Biochemist: The target is a non-specific lipid-transfer protein from Mesangiospermae: MASLKVTMAFMMLLLLQESEAAISCNDVTKNLMPCVSYLMSGSGKPPSACCDGAKALSLAATSSDDKKAACECIKSVAGNVKYNAKLAEDLPGNCGITLPFSISAGIDCSKIS

The starting antibody Fv, numbered sequentially along its heavy (HC) and light (LC) chains, is: VH: EVQLVESGGGLVQPGGSLRLSCAASGFTLSNYFMHWVRQAPGKGLEWVAYIFPGINFKSYADSVKGRFTISADTSKNTAYLQMNSLRAEDTAVYYCARVDLVEGDDDDDYGPETIQYWGQGTLVTVSS VL: DIQMTQSPSSLSASVGDRVTITCRASQSIKNYLAWYQQKPGKAPKLLIYSASSLQSGVPSRFSGSRSGTDFTLTISSLQPEDFATYYCQQNKRLPYTFGQGTKVEIK

This is the structural model for those sequences.
């Protein structure tokens, strides 16, 4: 009886250790905050801090679930601000990164692999 | 003319609460990141929090996380800092601040967002 | 967090002197550094942004420079109105952090 309880506790600890934290919307917003003013009212090339944050987020989003979570956060934000659609479309290219989706309020995050 | 006017500071006992206001004029609050920065008497400056009104873009310094809440009411063009569970080390002048995009160098169109405007500050004193 | 080490903590100088204040970042912050002036009882005022760019309305006797992670604010000819405390700030990464300040006293 003591051996079974110890085994179950150990299995629960292993499950907790094997759980990976998903990318939260707080993680997304922390990395992308330097992009917001540029996307709303800027022109030309993005700020370095914007591109650095986008690259860091792209590298941190390793799983399909991470990419979907980041996509849903970005979609929610884009629905609540008036941004320049052309700057948003050009942002990945201007920062030298690739995204599996266009930055817009209309993104279908379910199709991200 | 851009103006930021803080209010709501005062004397409060440890464990108490205060709500600071930052009334903005000369610009539309919802278009800018707004920050709170504090300065303990005779000490340096410490960043506290930011908000971009109308979205879930906000962050807090570790020293205040879980106790302070930043918010905004865009219809009143006003940002707020709700301070709960106040401690003696929260005693400071609290400034609200607006950051702007700034010009970059020859290689970049923009530099980092930089605090361009500060309010006058409001004093919070946490004492028994 | 990125620590900003500012020196000296205070200095005294005469009107007309060249004054130099130094700030070192604990890691690379590129040119993501601002300098502020604060007079007693007043809010800080932006002097320099992007390490070396002079804010509009700031006298040209103020200048900023960068060498790696070392940053310098220079006042080429100190004036009586330059009595103040000066702060550097990194704005590359949250939490934004400030140097401890340099109090400049006029002899």

Structural biologist: Every structure and outcome here is computed, and none has experimental confirmation.

Biochemist: The first candidate has arginine in place of HC Ile55, which rests against target Asn80 and Val81. Is it a predicted improvement?

Structural biologist: No, a large step backward, with no reliable binding pose. In this loop as it stands, a long, charged side chain may substitute poorly for a compact hydrophobic one.

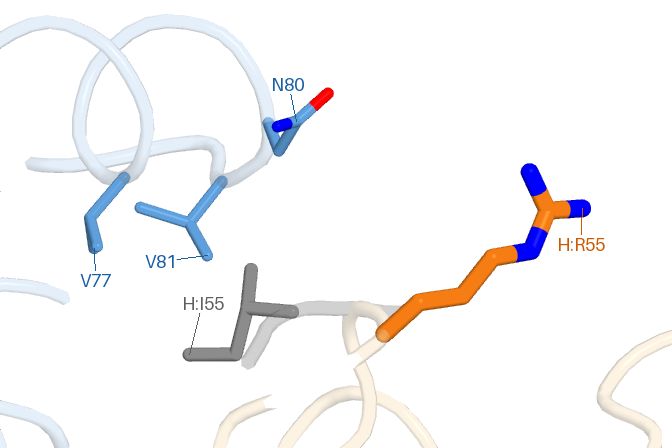
Arginine in place of HC Ile55, overlaid on the parent's pose near target Val77, Asn80 and Val81, with the old side chain gray, the new orange and target residues blue. In every panel, a dashed line is a polar contact in that particular model; a bond that most other predictions lack is treated as absent in the text.

Biochemist: HC Phe52 touches target Val36 and Met40. Would proline in its place raise or lower binding?

Structural biologist: Lower it, the prediction says. Proline makes no lasting contact, and HC Phe57 loses target Met33 and Val36. New contacts, including HC Pro53 against target Met40, apparently cannot replace that aromatic packing.

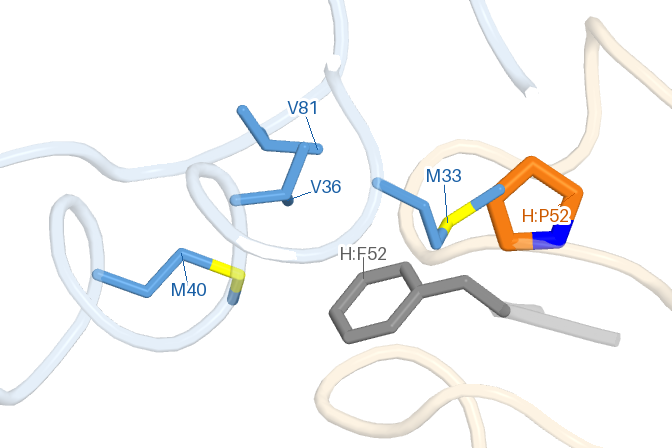
Proline in place of HC Phe52, near target Met33, Val36, Met40 and Val81.

Biochemist: HC Tyr110 lies against target Tyr38, Gly42 and Pro47, LC Tyr32 against target Ser48 and Ala49, and LC Lys30 salt-bridges target Asp52. How does glutamine in place of both tyrosines, with methionine in place of the lysine, alter recognition?

Structural biologist: Predicted recognition worsens sharply, leaving no dependable pose. Losing either ring or the charge could be responsible.

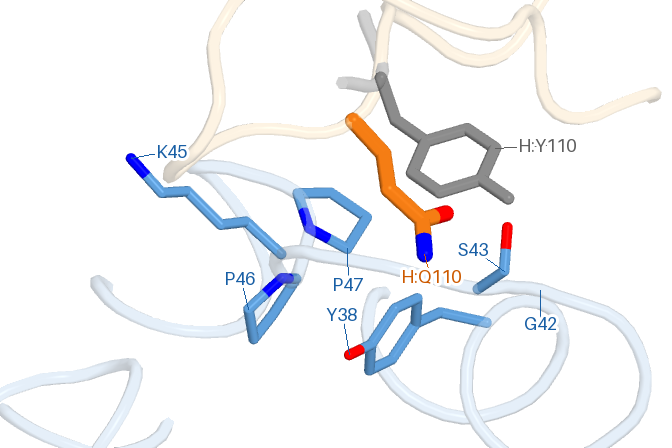
Glutamine in place of HC Tyr110, overlaid near target Tyr38, Gly42 and Pro47.

Biochemist: Take methionine in place of HC Leu101, which touches target Ser37, and glutamate in place of HC Asp109, which hydrogen-bonds to target Lys45's backbone. Is that an improvement?

Structural biologist: Yes, a predicted improvement, and it becomes the parent. Both new residues only graze the target, and the LC Lys30 salt bridge disappears. However, HC Tyr50 and HC Lys58 gain hydrogen bonds to target Thr29, and HC Ser59 to target Asn26, so the benefit may be indirect.

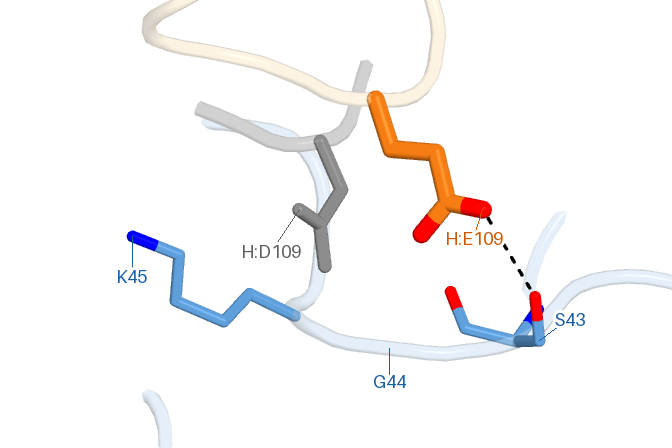
Glutamate in place of HC Asp109, near target Ser43, Gly44 and Lys45.

Biochemist: Next come tyrosine in place of HC Ile55, beside target Val81; tryptophan in place of HC Glu113, hydrogen-bonded to target Ser37; and leucine in place of LC Tyr96, against target Met33. Would binding rise or fall?

Structural biologist: It is expected to fall steeply, and no convincing pose emerges. Added bulk or the loss of glutamate's hydrogen bond could explain it.

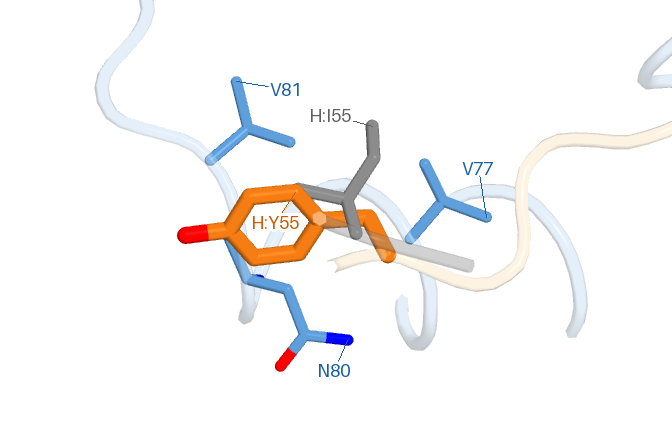
Tyrosine in place of HC Ile55, overlaid near target Val77, Asn80 and Val81.

Biochemist: How does recognition change with phenylalanine in place of that same HC Ile55, leucine in place of HC Lys58, whose backbone bonds to target Thr29, and tyrosine in place of HC Asp108, hydrogen-bonded to target Ser48?

Structural biologist: Modelled recognition becomes far worse, with the pose uncertain. Both aromatics tried at HC position 55 may crowd it, but neither appears alone.

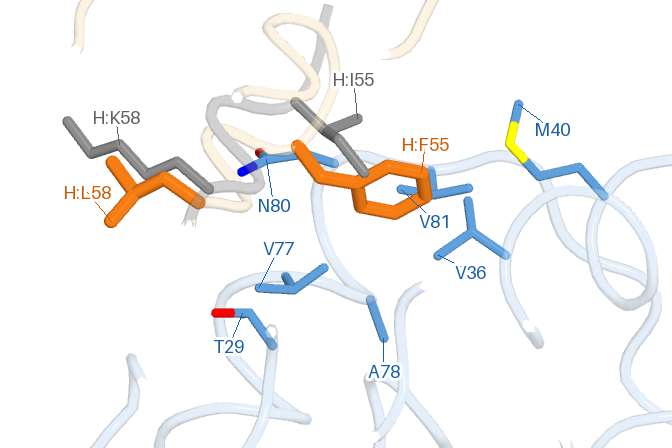
Phenylalanine in place of HC Ile55 and leucine in place of HC Lys58, overlaid near target Thr29, Asn80 and Val81.

Biochemist: HC Ser59 hydrogen-bonds to target Asn26, and LC Tyr32 to target Ala49's backbone. Does arginine in place of the serine, with tryptophan in place of the tyrosine, improve on the parent?

Structural biologist: No, it is a large predicted setback, without a credible pose. Serine already sits against target Thr29 and Lys30, so arginine may meet both crowding and like charge. Tryptophan could also fit badly.

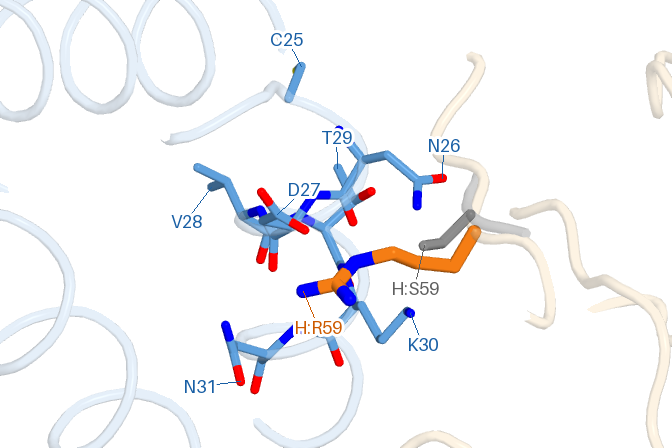
Arginine in place of HC Ser59, overlaid near target Asn26, Thr29 and Lys30.

Biochemist: Consider glutamine in place of that HC Ser59, serine in place of that LC Tyr32, and methionine in place of HC Phe33, which touches target Met33 and Val36. Would they raise or lower binding?

Structural biologist: Lower it greatly, by prediction, with no settled pose. Removing rings probably sacrifices broad packing surfaces, though the mutations cannot be separated.

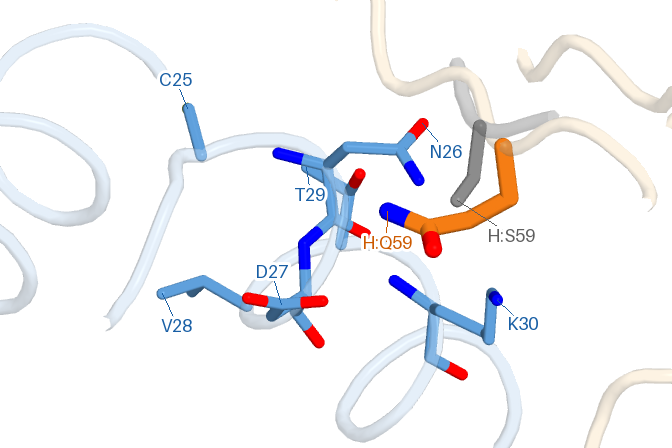
Glutamine in place of HC Ser59, overlaid near target Asn26, Thr29 and Lys30.

Biochemist: HC Lys58 bonds to target Thr29, LC Leu94 touches target Lys30 and Met33, and LC Lys30 touches target Ser48. How does glutamine in place of the first two, with leucine in place of the third, alter recognition?

Structural biologist: Computed recognition worsens. LC Gln94 keeps target Lys30 but loses Met33, while the other new residues merely brush the target. Hydrogen bonds to target Thr29 and Asn26's backbone also vanish, which may contribute.

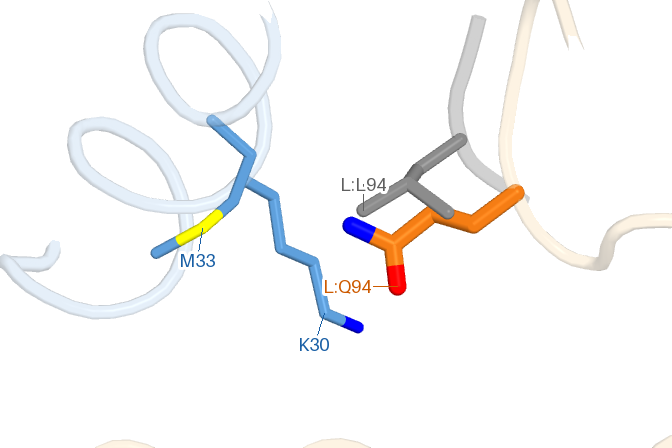
Glutamine in place of LC Leu94, near target Lys30 and Met33.

Biochemist: HC Phe57 contacts target Thr29, Val36 and Val77. Is histidine in its place, with alanine in place of that same LC Leu94, an improvement?

Structural biologist: No, the prediction is far worse and the pose unreliable. Both mutations shed hydrophobic surface, which these target helices seem to favor.

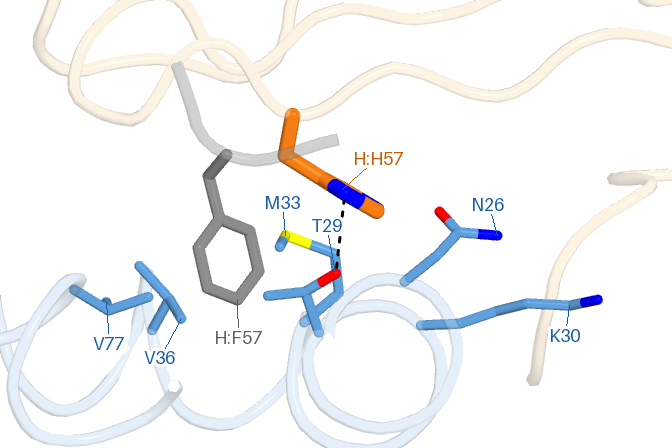
Histidine in place of HC Phe57, near target Thr29, Val36 and Val77.

Biochemist: Would binding rise or fall with valine in place of HC Phe33, against target Met33 and Val36, and glutamate in place of LC Arg93, hydrogen-bonded to target Asn31?

Structural biologist: Predicted binding drops sharply, with no clear pose. Valine may lack the ring's reach, and glutamate cannot donate hydrogen bonds as arginine does.

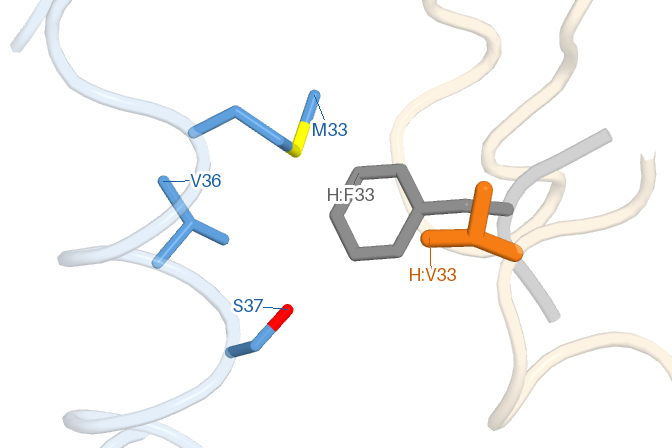
Valine in place of HC Phe33, near target Met33, Val36 and Ser37.

Biochemist: Now take arginine in place of HC Tyr110, against target Tyr38 and Pro47, plus histidine in place of LC Lys30 and serine in place of LC Tyr32, both touching target Ser48. How does recognition respond?

Structural biologist: It worsens greatly in the model, which finds no trustworthy pose. Again both tyrosines go, suggesting that at least one matters.

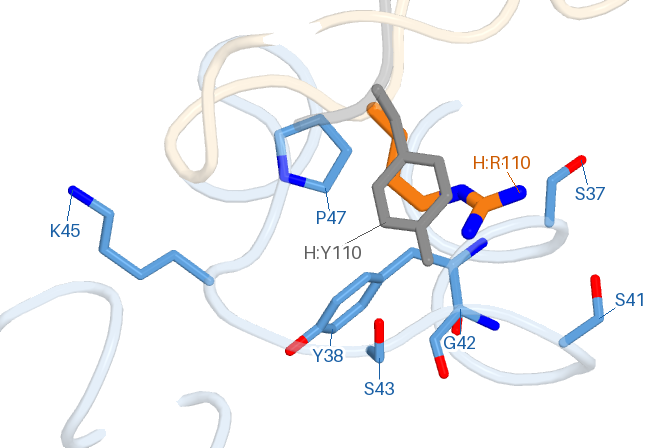
Arginine in place of HC Tyr110, overlaid near target Tyr38, Gly42 and Pro47.

Biochemist: Is alanine in place of HC Ser59, which hydrogen-bonds to target Asn26 and touches Thr29 and Lys30, an improvement?

Structural biologist: Yes, a predicted improvement, making this the parent. Alanine gives up those hydrogen bonds but keeps the packing, and HC Trp47 now reaches target Lys30. Small size seems to matter more here than the hydroxyl.

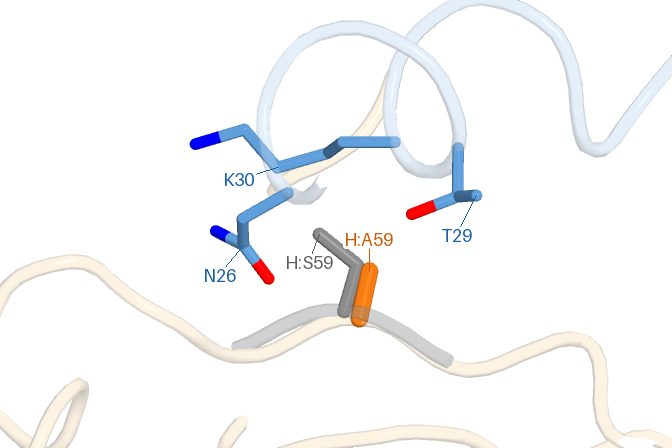
Alanine in place of HC Ser59, near target Asn26, Thr29 and Lys30.

Biochemist: Consider aspartate in place of HC Pro53, which lacks stable contacts; arginine in place of HC Ile55, against target Val81; and proline in place of HC Met101, grazing target Ser37. Would they raise or lower binding?

Structural biologist: Raise it, by prediction, so all three carry forward. HC Arg55 lies against target Asn80, HC Asp53 skims target Asn80 and Val81, and HC Pro101 makes no lasting contact. HC Asn56 gains hydrogen bonds to target Ser76 and Asn80. Since arginine alone fares badly, its surroundings evidently matter; perhaps aspartate balances its charge or reshapes the loop.

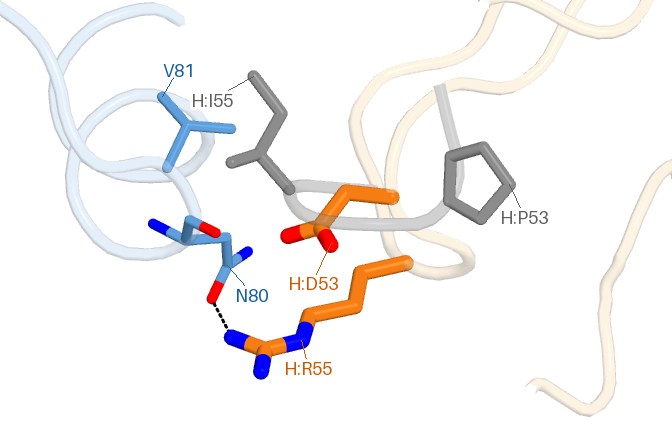
Arginine in place of HC Ile55 and aspartate in place of HC Pro53, near target Asn80 and Val81, with the old binder overlaid on the new pose.

Biochemist: How does recognition change with glutamate in place of that HC Asp53; phenylalanine in place of HC Tyr110, now hydrogen-bonded to target Ser41 and Gly42; and asparagine in place of LC Lys92, salt-bridged to target Asp52?

Structural biologist: Predicted recognition is much worse, with the pose unresolved. The ring survives, so the missing hydroxyl or positive charge may matter, as may the longer acid.

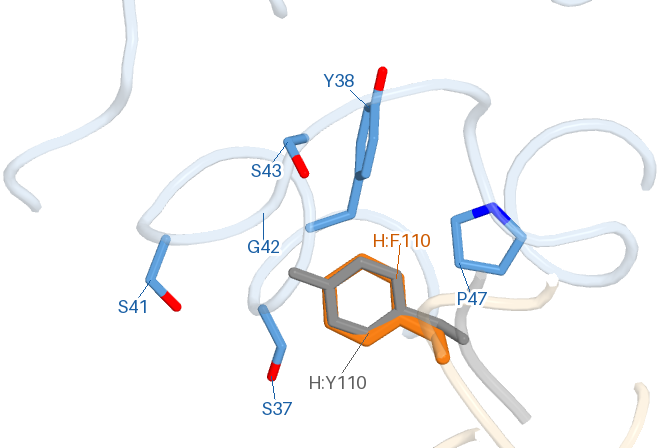
Phenylalanine in place of HC Tyr110, overlaid near target Tyr38, Ser41 and Gly42.

Biochemist: HC Asn56 hydrogen-bonds to target Ser76 and Asn80, and HC Ala59 touches target Thr29 and Lys30. Is tyrosine in place of the former, with asparagine in place of the latter, an improvement?

Structural biologist: No, a large predicted step backward. Tyrosine trades those bonds for packing and a backbone bond to target Thr29, while HC Asn59 makes only glancing contact. HC Trp47 loses target Lys30, and HC Tyr50 loses target Thr29, suggesting that the larger residues shift the interface.

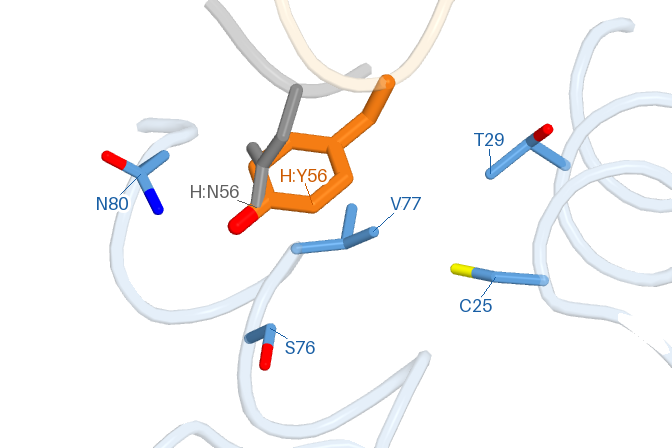
Tyrosine in place of HC Asn56, near target Thr29, Ser76, Val77 and Asn80.

Biochemist: Would arginine in place of HC Gln116, which has no persistent target contact, raise or lower binding?

Structural biologist: Neither; expected binding is about the same, and the parent stays. Arginine also stays clear of the target, which probably explains it.

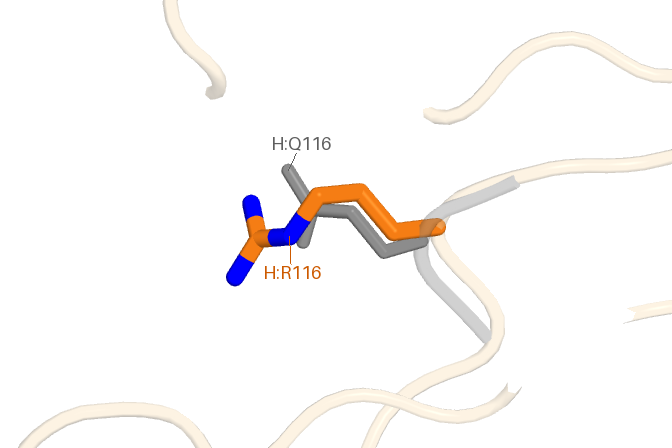
Arginine in place of HC Gln116, with no target residue close enough to show.

Biochemist: Which design is best overall?

Structural biologist: The current parent, predicted to bind far better than the start: VH: EVQLVESGGGLVQPGGSLRLSCAASGFTLSNYFMHWVRQAPGKGLEWVAYIFDGRNFKAYADSVKGRFTISADTSKNTAYLQMNSLRAEDTAVYYCARVDPVEGDDDDEYGPETIQYWGQGTLVTVSS VL: DIQMTQSPSSLSASVGDRVTITCRASQSIKNYLAWYQQKPGKAPKLLIYSASSLQSGVPSRFSGSRSGTDFTLTISSLQPEDFATYYCQQNKRLPYTFGQGTKVEIK

It carries Asp53, Arg55, Ala59, Pro101 and Glu109, all in the HC.

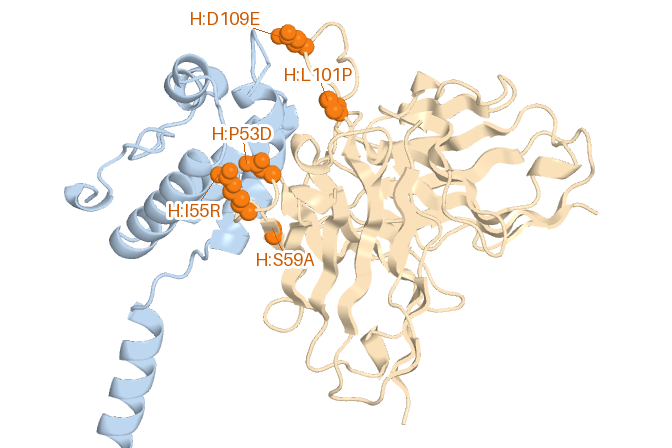
The final complex, target pale blue and binder pale orange, with side chains that differ from the start as orange spheres.

Biochemist: What does this target want from a binder?

Structural biologist: The predictions favor hydrophobic cover over target Met33, Val36, Met40 and Val77, from aromatics at HC positions 33, 50, 52 and 57, with LC Leu94 and LC Tyr96. Around that patch, they favor tyrosines that both pack and hydrogen-bond, at HC 110 and LC 32, and polar partners: HC Asn56 for target Ser76 and Asn80, HC Glu113 for target Ser37, and LC Lys92 for target Asp52. HC position 59 does best small.

They disfavor removing those rings, enlarging HC position 59, or putting bulk at HC position 55 without supporting changes. Since most mutations come in groups, the clearest single-position lessons are phenylalanine over proline at HC 52 and alanine over serine at HC 59.